# Substitutions at the interface between a nanobody and a MurR/RpiR family regulator

Target sequence: MANVELLAARPVSQRPMPARNGRPTPPPTLVAALASGPKLVAKHPALGDFLRSRWADAAFMTATGMAEATGLPTTTLIRLLAALGYPNFRSFRDTVRAQLRST

Starting nanobody sequence: DVQLVESGGGLVQPGGSLRLSCAASGFTLSNYNNGWFRQAPGKEREFIGAITLEDGDIFYAVSVKGRFTISRDNSKNTLYLQMNSLRPEDTAVYYCAAIQEVGRRGGLQYYWGQGTLVTVSS

Co-folded model of the target and the binder:
């Protein structure tokens, strides 16, 4: 695990990167998936919140890390992403990275 | 101690170039995701570009693609941002970050430098 040394170097005053999606436009496939699966997202509110406001963070995450951030077992996260149209985590992350490159 | 220190900011004319440095001490940059961000007055902090840890991908926001280049010199533990063809819209405080995946508490922890000011003006 990254250690306490990194924590001690916290810079003054600036907010962390906006934890939400910031200025970039979300991937169109993600917008469509959220619109077509509202019951799925409602069953998993932390995942829904992540996908609406923090999707860009996935560019820097592993599947395990995103599963932990959303309170899900990793296998469950993978199944939910597949139900939303992303066959695996890498497909989702590549879509996120591609959207950040296009915006 | 553990620090990120940006340098290289200044006043530059439109069309000019600057190279920013982000020197890390107390930890190894290449063990983390590394990113450049900026914040213009009255605006939210904006992503510029990054080098990812897991797969080494380098990617950029569209507003800077083709004009900015990120590199890292591991022997100097320093991240760089080469900025070319600067525009007044690039005026901002520029921050580097080390980005750590920490799991349940938020997924990512950002460790920021103090920032360096870039002013692009005639």
């Amino acid at each position: 695990m990254a250690n306490v040394e990194l924590l001690a170097a916290r810079p003054v005053s600036q907010r962390p990167m906006p934890a939400r999606n910031g200025r970039p436009t979300p991937p169109p496939t993600l917008v469509a998936a959220l619109a077509s699966g509202p019951k799925l997202v409602a069953k998993h509110p932390a995942l829904g919140d992540f996908l609406r406001s923090r999707w860009a963070d996935a560019a820097f995450m592993t599947a395990t890390g995103m599963a932990e951030a959303t309170g899900l077992p990793t296998t469950t996260l993978i199944r939910l992403l597949a139900a939303l149209g992303y066959p695996n985590f890498r497909s989702f992350r590549d879509t996120v990275r591609a959207q950040l490159r296009s915006t | 101690d553990v620090q990120l220190v940006e340098s290289g900011g200044g006043l530059v004319q439109p069309g000019g170039s600057l190279r920013l440095s982000c020197a890390a001490s107390g930890f190894t940059l290449s063990n983390y995701n590394n990113g450049w961000f900026r914040q213009a007055p009255g605006k939210e902090r904006e992503f510029i570009g990054a080098i990812t840890l897991e797969d080494g991908d380098i990617f950029y926001a569209v507003s800077v693609k083709g004009r900015f280049t990120i590199s890292r010199d591991n022997s100097k533990n320093t991240l760089y941002l080469q900025m070319n063809s600067l525009r007044p819209e690039d005026t901002a405080v520029y921050y580097c970050a080390a980005i750590q995946e920490v799991g349940r508490r938020g997924g990512l922890q950002y460790y920021w430098g103090q920032g360096t000011l870039v002013t692009v003006s005639s």

The target is a MurR/RpiR family transcriptional regulator from *Mesorhizobium*, possibly a single domain of it. Its site includes a largely helical stretch from R54 to A69, which presents F60, M61 and T62, and a helical surface bearing R93, R97, L100 and R101. The starting nanobody also reaches target residues nearer the N terminus, including L6, M17 and P18.

All structures and effects on binding described here come from computation, not from experiment. Residues are numbered sequentially along each chain, without an antibody numbering scheme. Each variant is made from and compared with the running best, initially the starting design.

## 1. Y32I

Binder Y32, in CDR1, rests against target L6. Its substitution by isoleucine is predicted to be harmless, and the running best stays the same. I32 has no steady partner and the binder shifts on the target, which suggests that the contact made by the ring is dispensable.

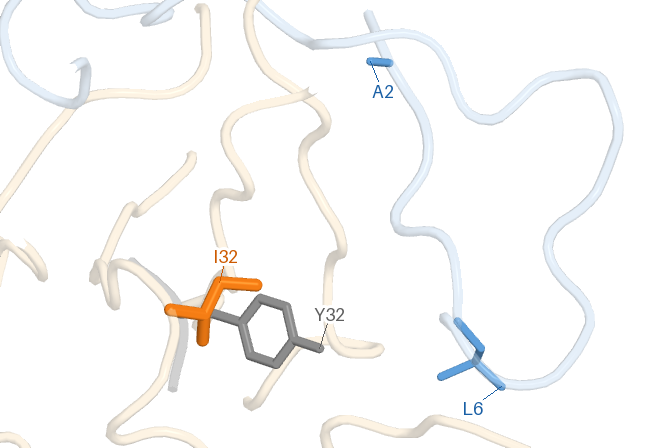
Y32I beside target A2 and L6, with the old side chain in gray, the new one in orange and target residues in blue. These views use one predicted model apiece and draw its polar contacts as dashes; the discussion ignores those that don't recur across predictions.

## 2. Y111F

This variant removes the hydroxyl from binder Y111, a CDR3 residue lying against target L6 and R10. The change is predicted to be harmless but is not retained. F111 still meets target L6 and loses R10, so neither the hydroxyl nor the arginine contact seems to contribute much.

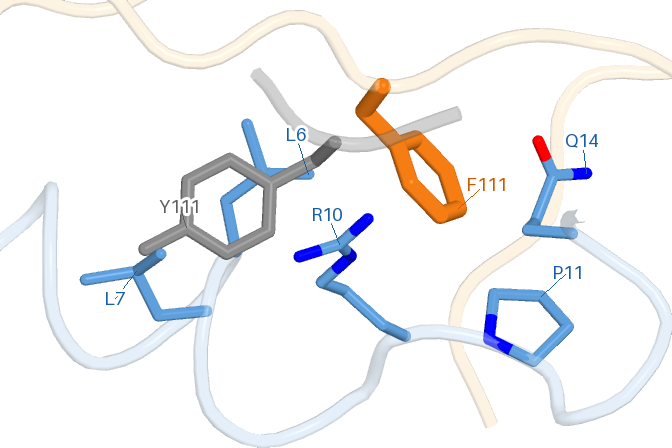
Y111F with target L6, L7, R10, P11 and Q14.

## 3. R104S

Binder R104 in CDR3, which touches target E68, becomes a small, neutral serine. The substitution is predicted to be harmless and leaves the running best in place. S104 only grazes target E68 and A69, and binder W112 loses contact with target M17. Although the original pair carries opposite charges, it appears to add little.

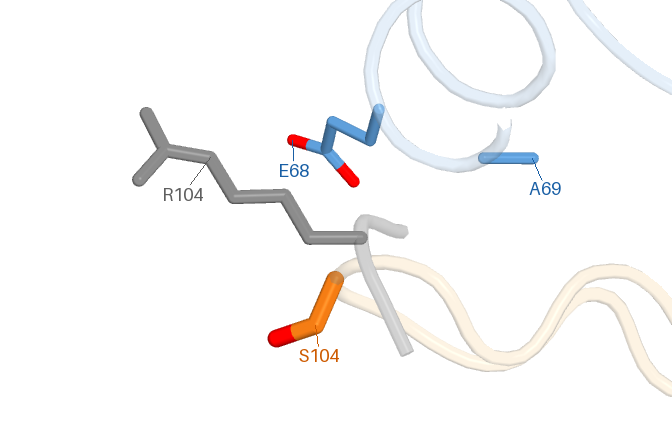
R104S near target E68 and A69.

## 4. G107E

Glutamate replaces binder G107, a CDR3 residue in marginal contact with target R54, M61 and A69. The variant is predicted to be harmful and is discarded. It cannot be placed on the target with confidence, so its contacts are unknown. The loop may need the flexibility of glycine or lack room for a side chain here.

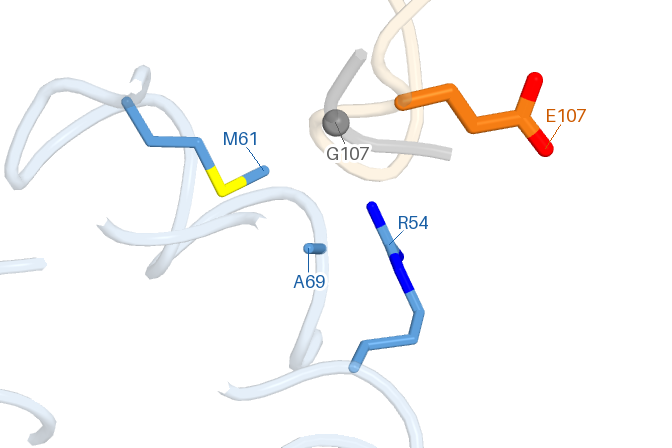
G107E with target R54, M61 and A69.

## 5. T52I

In CDR2, binder T52 lies against target R97, and isoleucine preserves its branched shape while removing the hydroxyl. This exchange is predicted to be harmless and is not carried forward. I52 touches target F60 as well as R97, and binder V62 reaches target R101, but binder F59 loses target F60. The gains and the loss may offset each other.

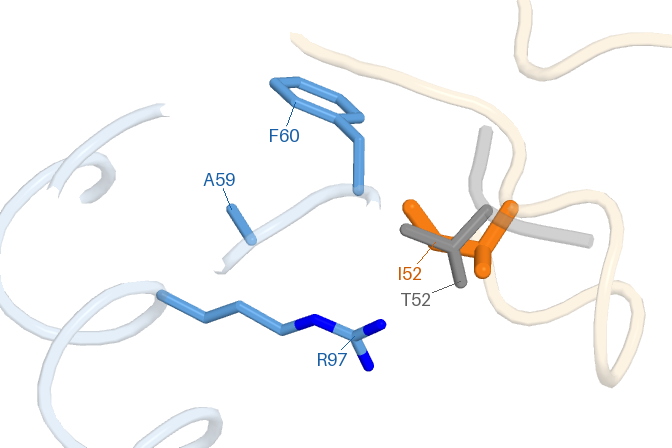
T52I beside target A59, F60 and R97.

## 6. L108P

Binder L108 in CDR3 sits against target D57, F60 and M61. Proline at this position is predicted to be harmful, and the leucine stays. No reliable arrangement of the complex emerges. Proline restricts the backbone and removes its amide hydrogen, which may distort the loop where it crosses the site.

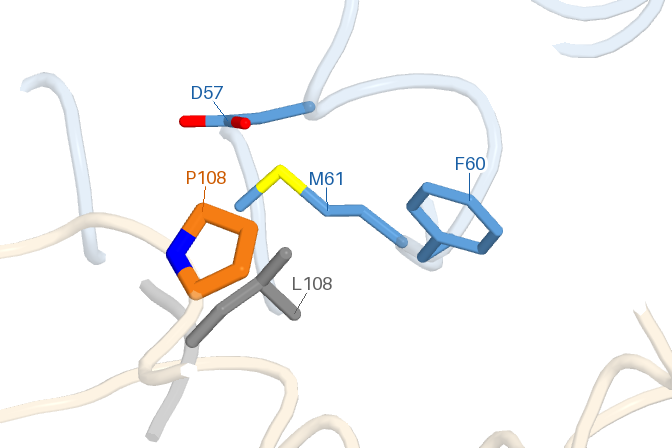
L108P with target D57, F60 and M61.

## 7. N33E

The CDR1 residue N33, which contacts target F60, is changed to glutamate. The substitution is predicted to be harmful and is rejected. The position of the binder becomes uncertain, but a plausible cause is the cost of burying a longer, charged side chain beside a nonpolar ring.

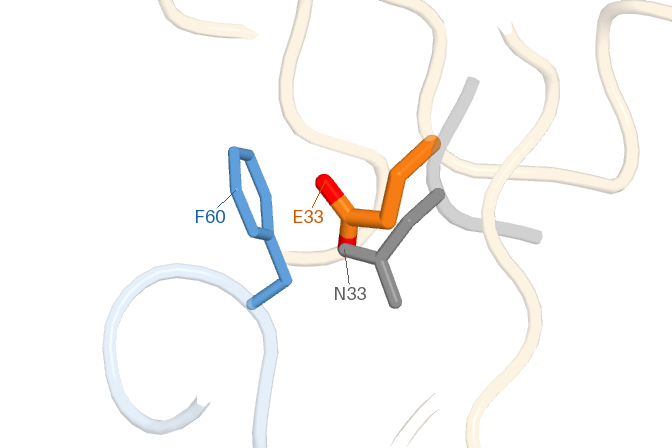
N33E next to target F60.

## 8. Y110A

Binder Y110 in CDR3 leans on target M17 and forms a hydrogen bond with target D57. Truncation to alanine is predicted to be harmless, with no change in the running best. A110 makes no persistent contact and the binder moves, bringing its Y111 against target V12 and taking its Y32 away from target L6. This adjustment may compensate for the missing tyrosine.

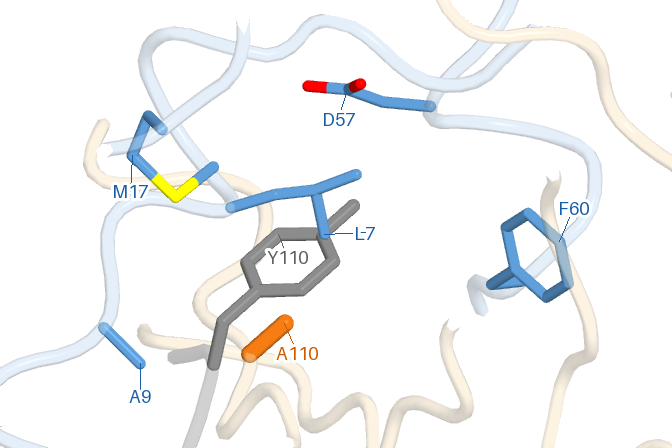
Y110A with target L7, A9, M17, D57 and F60.

## 9. G107R

This variant puts arginine at binder G107, which lightly brushes target R54, M61 and A69. It is predicted to be harmful, so the glycine is kept. The modelled complex is too uncertain to interpret. Since both positive and negative side chains are unfavorable, size or backbone geometry is a likelier cause than the sign of the charge.

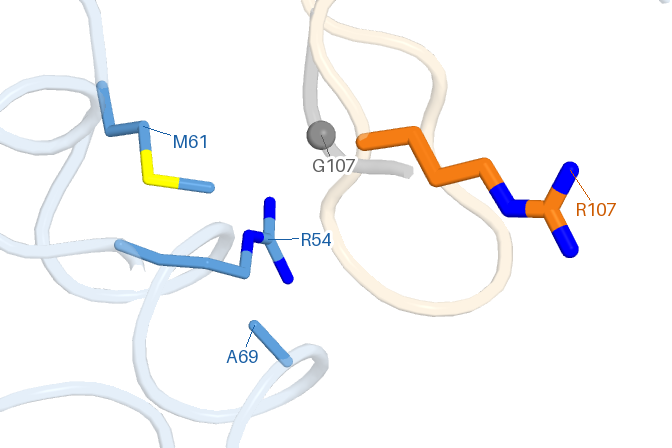
G107R near target R54, M61 and A69.

## 10. F59N

Binder F59 in CDR2 spreads across target F60, R97, L100 and R101. Replacing it with asparagine is predicted to be harmful, and the variant is set aside. No dependable binding geometry results. A small polar amide probably cannot stand in for a ring that spans nonpolar residues and arginine side chains from separate stretches of the target.

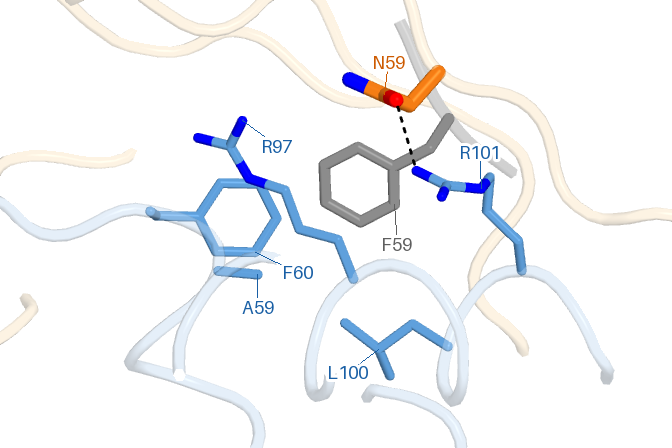
F59N with target A59, F60, R97, L100 and R101.

## 11. G107F

Phenylalanine is introduced at binder G107, just within reach of target R54, M61 and A69. The change is predicted to be harmful and is dropped. Here too the binder has no well-defined placement. Acidic, basic and aromatic replacements all fare poorly, consistent with a need for very little bulk or for a backbone conformation that favors glycine.

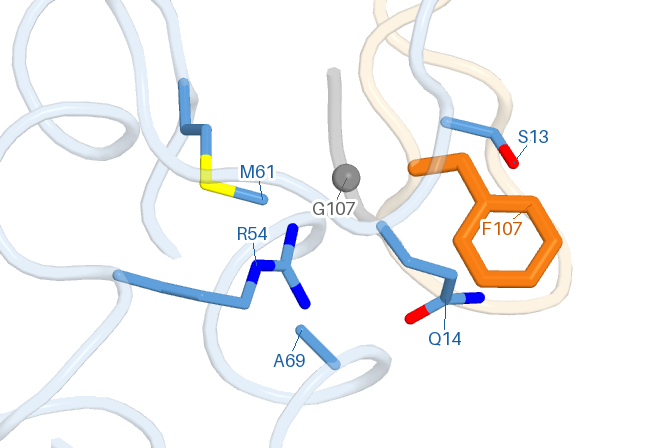
G107F with target S13, Q14, R54, M61 and A69.

## 12. E101N

Binder E101 in CDR3 contacts target M61 and T62, with hydrogen bonds to the side chain and backbone of T62. Asparagine in its place is predicted to be harmless, and the starting design remains the running best. N101 retains only a glancing contact with target M61. The contacts do not explain why losing the hydrogen bonds costs so little.

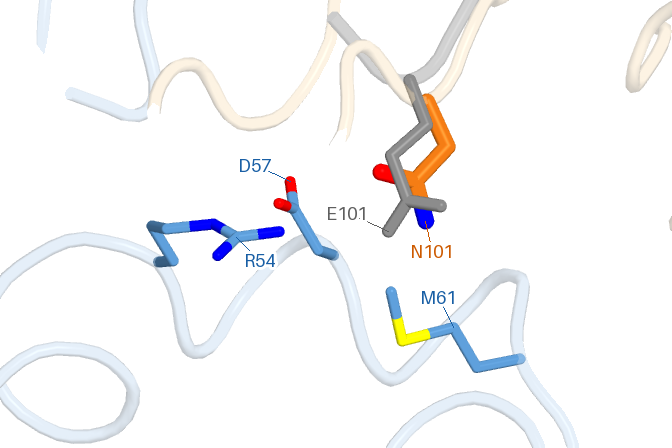
E101N with target R54, D57 and M61, the old binder superimposed on the new pose.

## 13. E54D

Binder E54 in CDR2 forms a salt bridge with target R93, and aspartate shortens it by one methylene group. The substitution is predicted to be helpful, and this variant becomes the running best. D54 keeps the salt bridge and also rests against target T62. The shorter acid may fit more closely and give up less flexibility on pairing with the arginine.

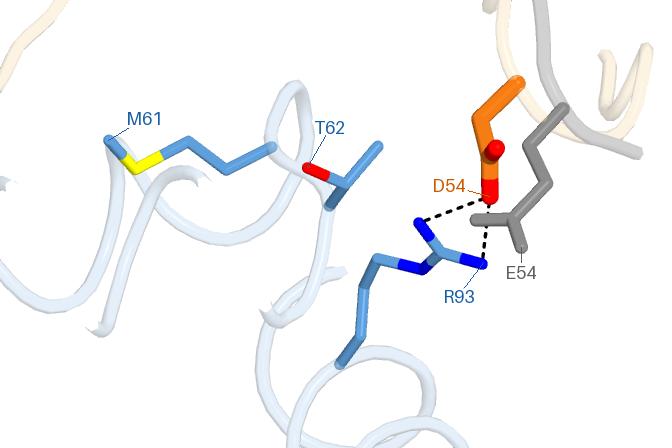
E54D beside target M61, T62 and R93.

## 14. E101M

In the running best, binder E101 touches target M61, T62 and G65 and still forms hydrogen bonds with T62. Methionine here is predicted to be harmful and is not adopted. The variant yields no trustworthy model of the complex. The tolerance of asparagine suggests that polarity matters more than charge, although the two substitutions are made in different backgrounds.

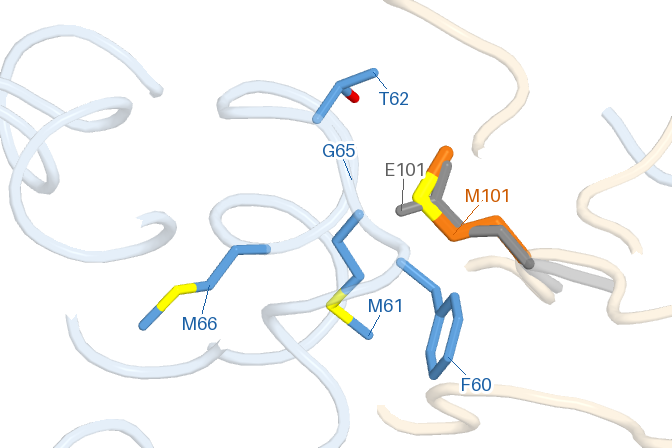
E101M with target F60, M61, T62, G65 and M66.

## 15. F27K

Lysine replaces binder F27, a CDR1 residue lying against target L6. The change is predicted to be helpful, making F27K+E54D the running best. K27 has no lasting contact with the target, the binder shifts, and its V62 separates from target S102. These contacts do not account for the gain, which may arise indirectly from the altered placement.

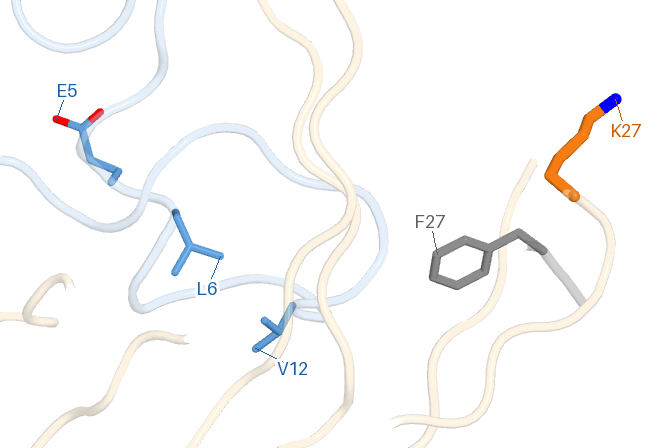
F27K near target E5, L6 and V12.

## 16. I99F

Binder I99 in CDR3, which contacts target F60, is enlarged to phenylalanine. This variant is predicted to be very harmful, and the running best is unchanged. F99 still meets target F60, but the binder is displaced. Its N33 loses a hydrogen bond to the backbone of target F60, its D54 leaves target T62, and its D55 loses a salt bridge with target R93.

New contacts, from binder E44 to target R20 and from binder R45 to target M17, do not appear to compensate, nor does a salt bridge between binder D54 and target R97. The larger ring probably crowds target F60 and pushes the neighboring binder loops out of position.

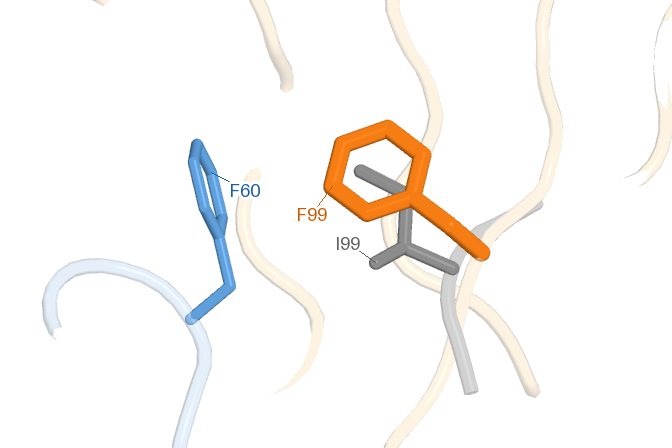
I99F next to target F60.

## 17. R104K

Binder R104 now only skims target E68, and lysine preserves its positive charge. The exchange is predicted to be harmless but is not kept. K104 has no steady target partner, while binder R45 gains a hydrogen bond between its backbone and that of target G22. Together with the serine variant, this suggests a permissive position at the edge of the interface.

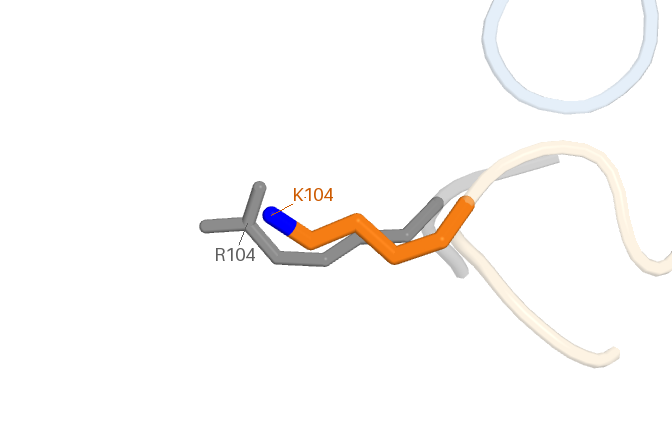
R104K, with no target residue close enough to be drawn.

## 18. L108V

Valine shortens binder L108, which lies against target D57, F60 and M61. The substitution is predicted to be helpful and joins the running best. V108 keeps target D57 and M61 but no longer reaches F60. The backbone of binder Y60 gains a hydrogen bond to target R101, and binder E101 gains one to the backbone of target G65. Binder K65 also approaches target R101, a potentially repulsive pairing.

The smaller side chain may let the surrounding surfaces settle closer together, without the backbone restriction that proline imposes.

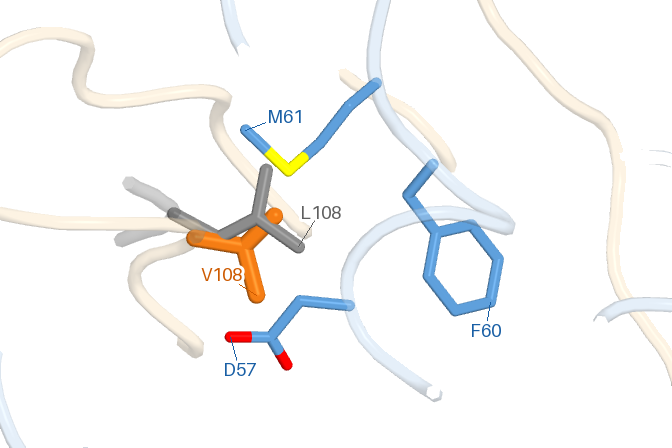
L108V with target D57, F60 and M61.

## The resulting design and the preferences of the site

The best design overall is F27K+E54D+L108V. It is predicted to be far better than the starting nanobody, and its interface is modelled with confidence.

Final nanobody sequence: DVQLVESGGGLVQPGGSLRLSCAASGKTLSNYNNGWFRQAPGKEREFIGAITLDDGDIFYAVSVKGRFTISRDNSKNTLYLQMNSLRPEDTAVYYCAAIQEVGRRGGVQYYWGQGTLVTVSS

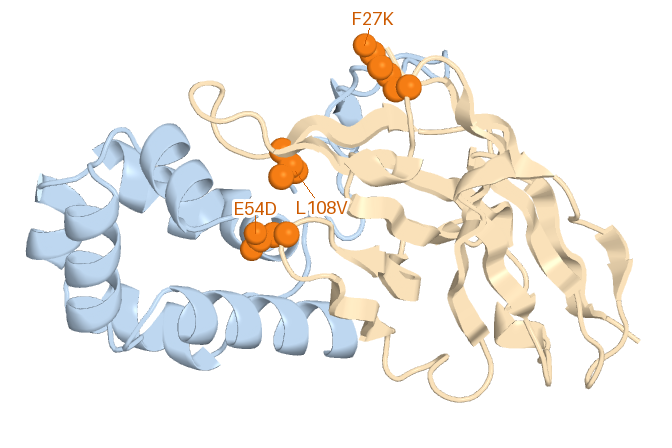
The whole final complex, with the target in pale blue, the binder in pale orange and the side chains that differ from the start as orange spheres.

The predictions favor a close, uncrowded fit around target F60 and M61. On the binder, this means an aromatic ring at position 59, a neutral asparagine at 33, and compact aliphatic side chains at 99 and 108, with valine preferred to leucine at 108. Glycine is favored at binder position 107 over every replacement examined.

Polar contacts border this center. Binder D54, D55 and D57 pair with the basic patch formed by target R93 and R97. Aspartate is preferred to glutamate at 54, whereas the roles of the other two acids rest on modelled contacts alone. Binder position 101, facing target T62 and G65, appears to suit a polar side chain.

Binder positions 32, 52, 104, 110 and 111 tolerate the substitutions examined, and lysine is favored over phenylalanine at 27, so the CDR1 contacts with target L6 seem individually expendable. The predictions argue against a binder with glutamate at 33, a small polar residue at 59, an aromatic ring at 99, methionine at 101, a large side chain at 107 or proline at 108.